# Fitting a minibinder to a Bacillota helix-turn-helix protein

Our target is a helix-turn-helix protein from Bacillota, possibly one domain of a longer chain. The site we are looking at is part helix and part loop, with hydrophobic side chains lying among polar and charged ones.

Here is the target: MNTKKLKSLRVLNGLTQEKLAEMSKMSTKTYNRKELGLIPFTNEEILTLSTILNLDINLVNEIFFDNHITKCINNTNSFQTSCINS

And here is the starting binder, 66 residues long: SAAKRRALKNFVEFLRILVEKLAPPSKKAEYRALLDSLDKRISNAKTEAELDVVAQKLFDLFNKLQ

Every structure and outcome we discuss is a computational prediction, and none comes from an experiment. Each mutant is made from, and compared with, the best design so far, which we call the template. We begin with the starting binder, which cannot be placed reliably on the target, so its contacts are unknown.

## 1. Ser43 to Asp and Phe59 to Glu

We change Ser43 to Asp in the binder's second helix and Phe59 to Glu in its third. Neither original residue has a known partner.

Predicted binding is reduced, and the mutant has no dependable placement either. Adding two negative charges while removing an aromatic ring may be costly, but we cannot separate the substitutions. The template stays.

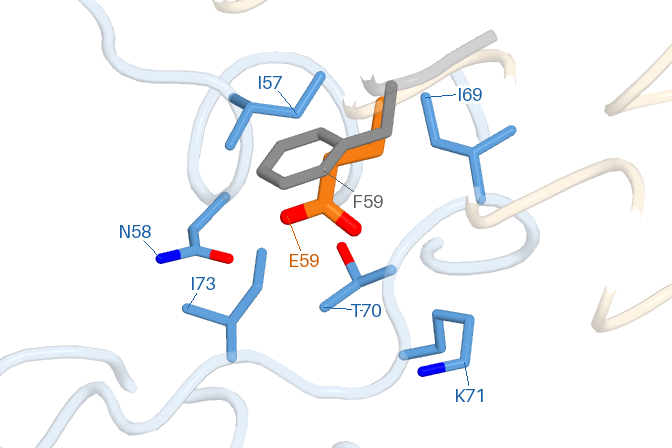
Phe59 to Glu near target Ile57, Ile69 and Lys71, with the old side chain gray, the new one orange and target residues blue. Throughout, dashed lines are the polar contacts of just the one model drawn; the text follows the consensus of the predictions, so the two can differ.

## 2. Lys4 to Arg and Phe14 to Asp

Now take the binder's first helix, with Lys4 to Arg and Phe14 to Asp, again without contacts to guide us.

Predicted affinity is lower, so we keep neither. The complex remains uncertain. Arginine preserves the positive charge, which makes the swap of a hydrophobic ring for a carboxylate the likelier culprit, on chemistry alone.

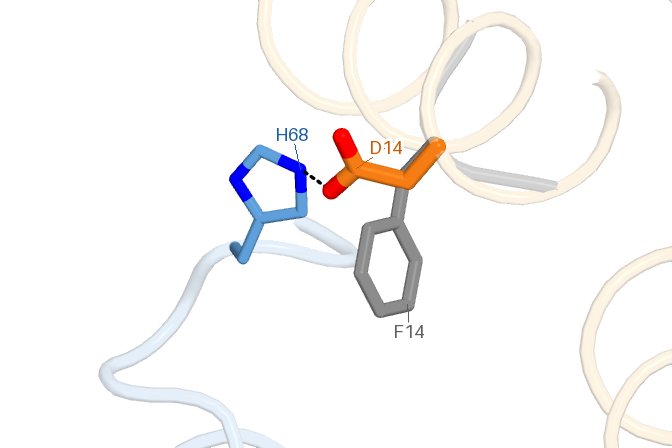
Phe14 to Asp near target His68, with the old binder overlaid on the new pose.

## 3. Phe14 to Trp and Phe62 to Ile

Here two binder rings with unknown partners change: Phe14 to Trp in the first helix and Phe62 to Ile in the third.

Together they are expected to hurt, and the template stands. We still have no trustworthy interface. Both positions remain hydrophobic, so size or shape may matter at one or both.

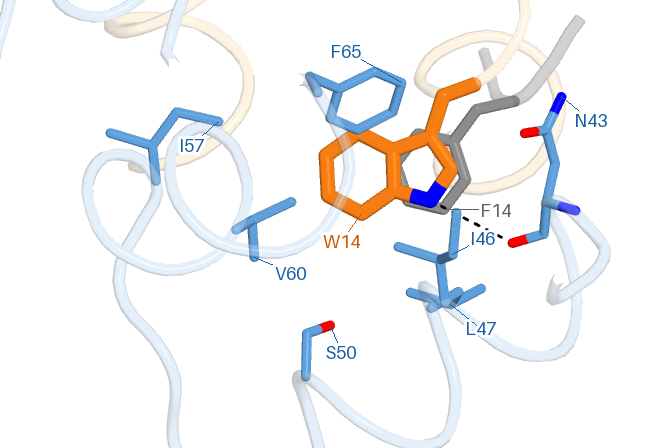
Phe14 to Trp among target Asn43, Ile46, Leu47 and Phe65.

## 4. Phe14 to Ser

What about binder Phe14 to Ser alone? A large ring, its contacts still unassigned, gives way to a small polar group.

Predicted affinity decreases, and we retain phenylalanine. This time the loss belongs to position 14. It plausibly reflects missing hydrophobic bulk, although no reliable structure shows that.

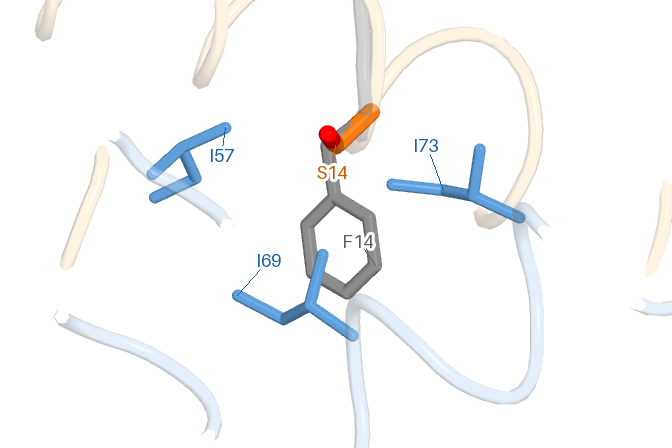
Phe14 to Ser near target Ile57, Ile69 and Ile73, with the old binder overlaid on the new pose.

## 5. Ile17 to Gln and Lys21 to Met

Further along the binder's first helix, we change Ile17 to Gln and Lys21 to Met. They sit a turn apart, with no established partners.

Predicted binding is reduced, and the pair is dropped. One position loses hydrophobic character and the other loses its charge, but with the placement unresolved, we cannot say which matters.

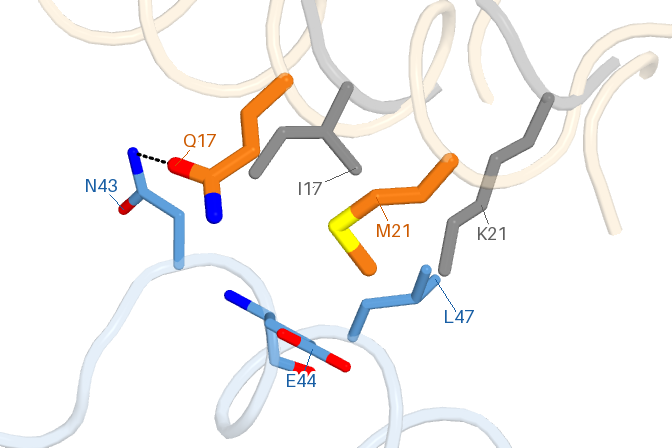
Ile17 to Gln and Lys21 to Met beside target Asn43, Glu44 and Leu47.

## 6. Leu18 to Trp

Next comes Leu18 to Trp in the same binder helix, putting a broad ring in place of a leucine whose contacts we cannot yet see.

Predicted binding is essentially unchanged, so leucine stays. The extra bulk seems tolerated, but it does not settle the binder onto the target.

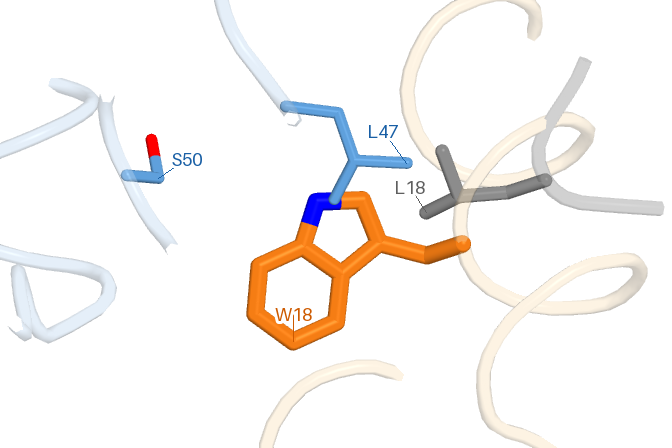
Leu18 to Trp beside target Leu47 and Ser50.

## 7. Ala55 to Gly

In the binder's third helix, Ala55 to Gly removes a single methyl group with no known target contact.

Predicted binding is improved, and this mutant becomes the template. We now have a credible complex, in which Gly55 just grazes target Thr70. Glycine usually destabilizes a helix, so why should it help? A reasonable inference is that the helix passes very close to this target loop, where even a methyl group gets in the way.

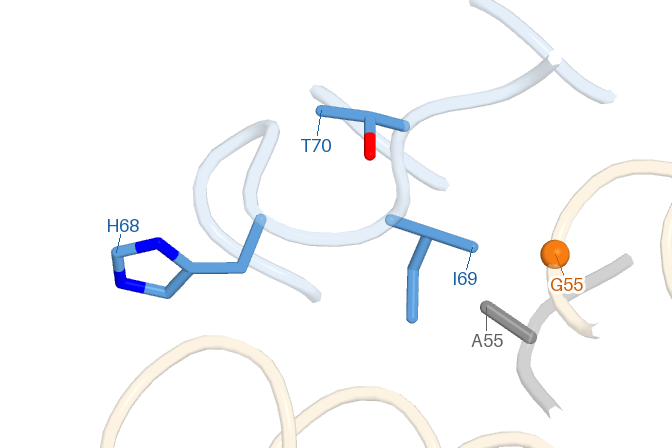
Ala55 to Gly beside target His68, Ile69 and Thr70.

## 8. Ala3 to His and Asn63 to Trp

Near opposite ends of the binder chain, we change Ala3 to His and Asn63 to Trp. Ala3 lightly brushes target His68, and Asn63 only just reaches target Ile57.

Predicted affinity is lower, and we keep the template. The mutant can no longer be placed with confidence. Both replacements are larger, so crowding is possible, though either could be responsible.

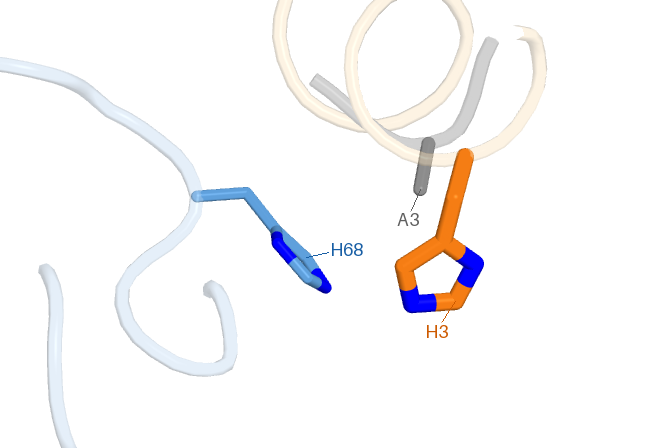
Ala3 to His next to target His68.

## 9. Ala7 to Gly

Consider Ala7 to Gly in the binder's first helix, where the alanine rests against target His68.

Predicted affinity decreases sharply, so alanine stays. The binder also loses its defined position. Here the methyl group probably supplies useful packing, helix stability or both. Notice that the same chemical change has opposite predicted effects at binder positions 7 and 55.

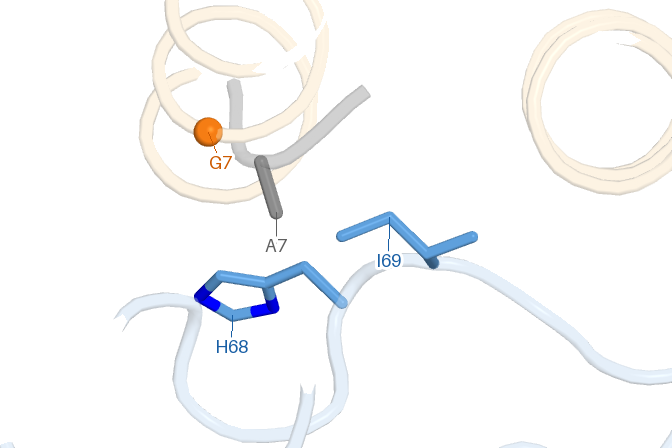
Ala7 to Gly beside target His68 and Ile69.

## 10. Phe62 to Ile

Now we take Phe62 to Ile by itself. This ring, late in the binder's third helix, lies against target Ile57.

The substitution is expected to hurt and is set aside. No convincing complex emerges. Isoleucine is hydrophobic too, but it is shorter and branches near the backbone, so it may fail to cover the surface that the ring covers.

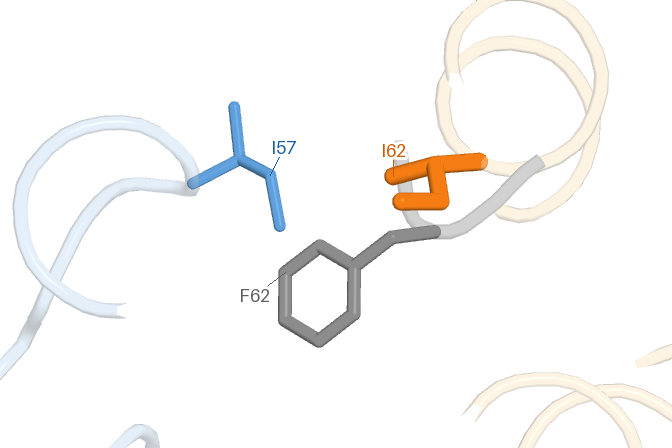
Phe62 to Ile next to target Ile57.

## 11. Ala7 to Asp

We return to the binder alanine that rests on target His68, this time with Ala7 to Asp.

Predicted binding is about unchanged, and the template keeps alanine. Asp7 still nestles against His68 and adds a hydrogen bond to it, while binder Lys4 also gains contact with that histidine. However, the new carboxylate sits near target Asp66. Repulsion between those negative charges may cancel the gains.

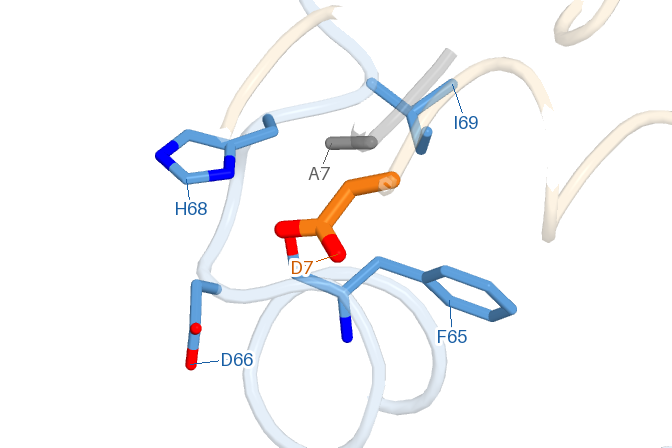
Ala7 to Asp among target Phe65, Asp66, His68 and Ile69.

## 12. Phe11 to Val

One turn further along the binder is Phe11 to Val. The phenylalanine sits against target Ile57, Phe65 and Ile69.

Predicted binding is reduced, and we hold on to Phe11. With valine, the binder's placement becomes uncertain. The ring spans hydrophobic residues from a target helix and a loop, and valine is probably too short to do the same.

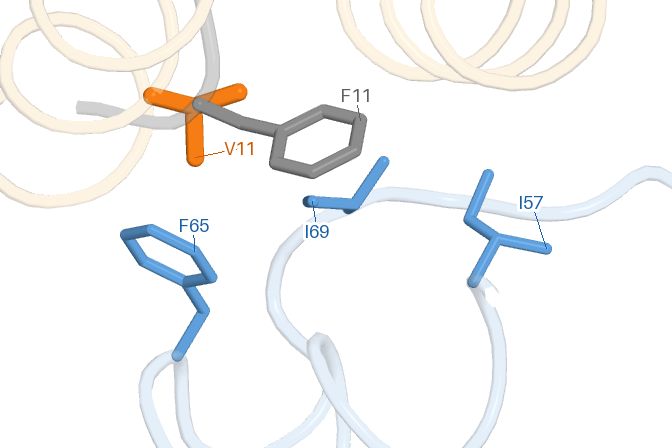
Phe11 to Val among target Ile57, Phe65 and Ile69.

## 13. Asp52 to Ala and Phe59 to Val

In the binder's third helix, we combine Asp52 to Ala with Phe59 to Val. Asp52 makes a hydrogen bond to target Thr70, and Phe59 contacts target Ile57, Asn61, Ile69 and Lys71.

Predicted affinity is much higher, and both substitutions join Gly55 in the template. Ala52 only skims target Thr70, Lys71 and Cys72, while Val59 sits against Ile57. These sparser contacts do not explain the gain. Perhaps smaller side chains let the helix seat more comfortably, or removing the carboxylate avoids the cost of stripping water from a charge. We cannot credit either substitution alone.

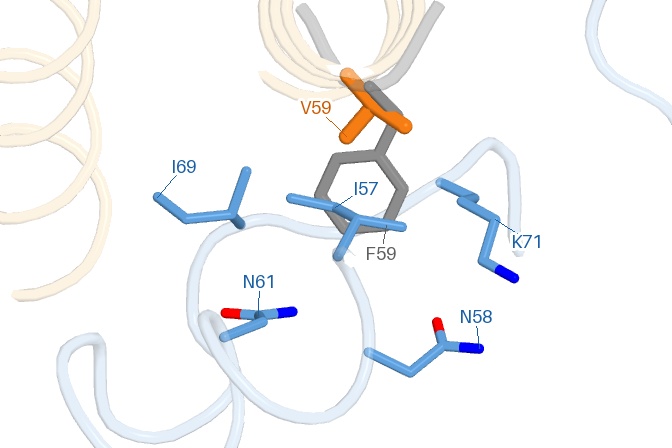
Phe59 to Val among target Ile57, Asn61, Ile69 and Lys71.

## 14. Phe14 to Ser and Ile17 to Leu

On this template, we change binder Phe14 to Ser and Ile17 to Leu. Phe14 lies among target Asn43, Ile46, Leu47 and Phe65, and Ile17 leans on target Glu44.

Predicted binding is greatly reduced, and neither is carried forward. Ser14 hydrogen-bonds to Asn43 and still touches Leu47, but loses Ile46 and Phe65. Leu17 reaches Asn43, Glu44 and Leu47, and binder Lys4 picks up target His68. Since serine alone is also unfavorable in mutant 4, the missing ring is our main suspect, though leucine may contribute.

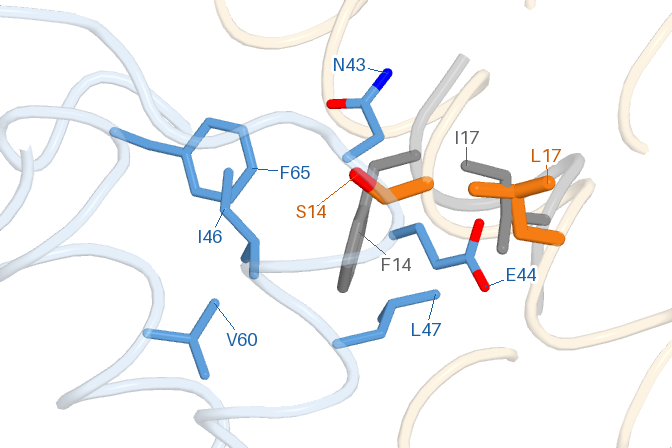
Phe14 to Ser and Ile17 to Leu near target Asn43, Glu44, Ile46, Leu47 and Phe65.

## 15. Gly55 to Gln

With Gly55 to Gln, we put a long polar side chain where the binder makes only glancing contact with target Thr70.

Predicted affinity is far lower, and glycine remains. The mutant has no reliable position on the target. Glycine now outranks both alanine and glutamine, which supports the idea that there is little room for a side chain here.

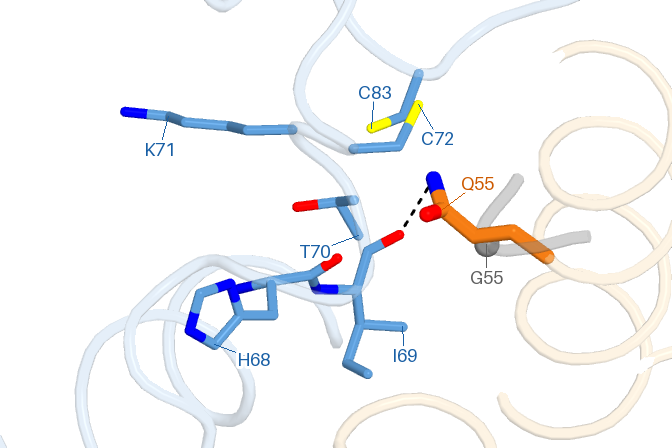
Gly55 to Gln near target Ile69, Thr70, Lys71, Cys72 and Cys83.

## 16. Val53 to Thr and Phe62 to Val

Staying in the binder's third helix, we pair Val53 to Thr with Phe62 to Val. Val53 brushes target Cys83 and Ile84, while Phe62 rests on target Ile57.

Predicted affinity decreases steeply, so the template holds. Thr53 has no consistent target contact, and Val62 still touches Ile57. Elsewhere, binder Gln56 loses its packing against target Cys72, while binder Lys4 gains target His68, suggesting a shift in the fit. As with isoleucine, valine may be a poor stand-in for the ring at position 62, but Thr53 could share the blame.

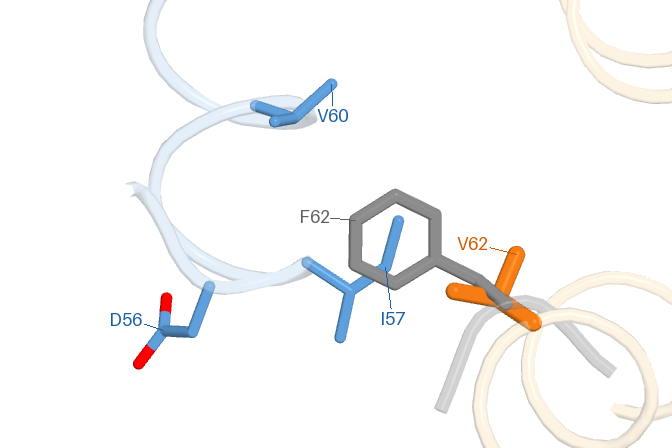
Phe62 to Val beside target Asp56, Ile57 and Val60.

## 17. Lys21 to Asn

Back in the binder's first helix, we have Lys21 to Asn. The lysine lies against target Glu44 and forms a salt bridge with it.

Predicted binding is roughly unchanged, and lysine stays. Asn21 gives up the salt bridge and contacts target Leu47 instead. That contact may compensate, or the bridge may be worth little, as is common when water competes for both charges.

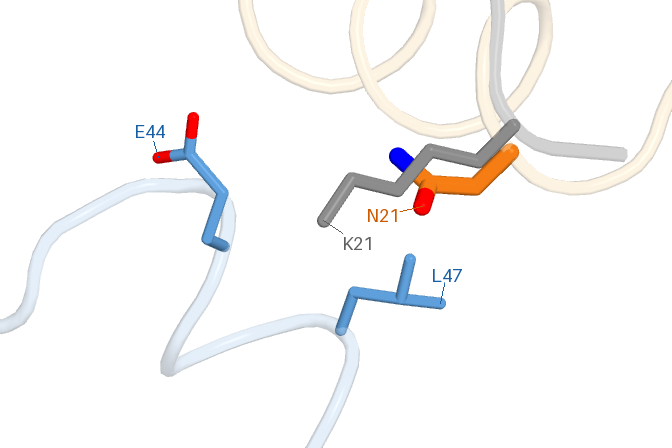
Lys21 to Asn beside target Glu44 and Leu47.

## 18. Ile17 to Val

Ile17 to Val trims one carbon from the binder side chain that leans on target Glu44.

Predicted affinity increases, and the mutant becomes the template. Val17 keeps Glu44 and adds contact with target Asn43. A compact, branched side chain may simply fit this stretch of target helix better. Glutamine and leucine are both larger, and both appear in mutants with reduced predicted binding, although neither is tested alone.

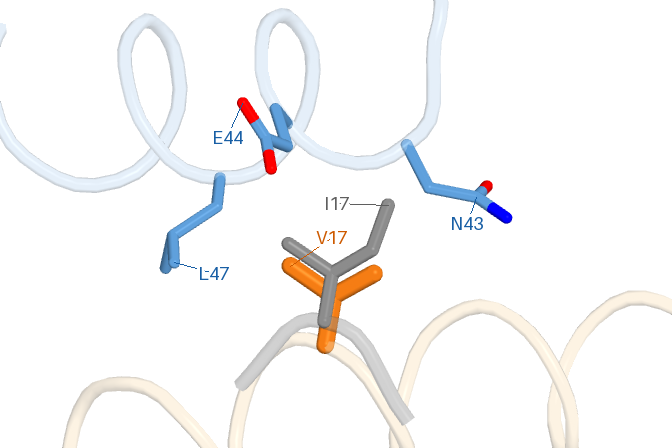
Ile17 to Val beside target Asn43, Glu44 and Leu47.

## What this target wants from a binder

The best design in the series is: SAAKRRALKNFVEFLRVLVEKLAPPSKKAEYRALLDSLDKRISNAKTEAELAVVGQKLVDLFNKLQ

It carries Ile17 to Val, Asp52 to Ala, Ala55 to Gly and Phe59 to Val. Its predicted affinity is far higher than that of the starting binder, and its interface is modelled with confidence.

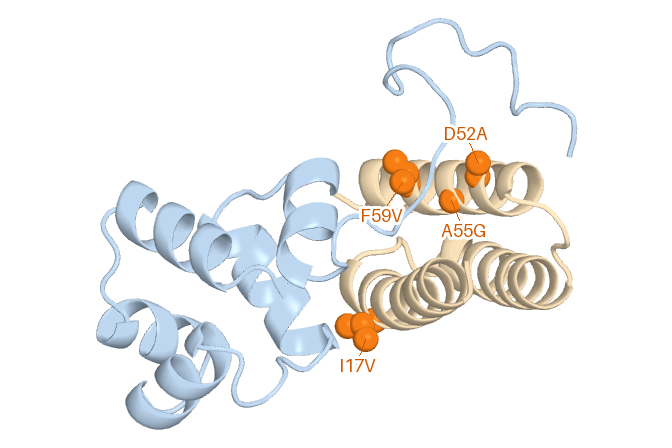
The whole final complex, with the target pale blue, the binder pale orange and the side chains that differ from the start as orange spheres.

The predictions favor an interface built around three binder phenylalanines. Phe11 covers target Ile57, Phe65 and Ile69; Phe14 meets Asn43, Ile46, Leu47 and Phe65; and Phe62 lies on Ile57 and Val60. At each, a smaller replacement on its own reduces predicted binding. Binder Leu8 and Leu18 extend this hydrophobic surface to target Ile69 and Leu47, respectively.

Around those rings, the predictions favor small binder residues: glycine at 55, valine at 17, and alanine at 52 together with valine at 59. Position 7 appears to need a side chain against target His68, and alanine is enough.

Polar contacts have less support. Binder Gln56 and Lys57 hydrogen-bond to the backbone of target Cys72 and Ser86, respectively, but neither is varied here, and the salt bridge from binder Lys21 to target Glu44 appears replaceable.

So the predictions argue against shrinking the three aromatic anchors, placing glycine at 7 or adding bulk at 55. They favor a binder whose rings cover the target's hydrophobic patch and whose third helix stays slim where it passes the loop around target Thr70.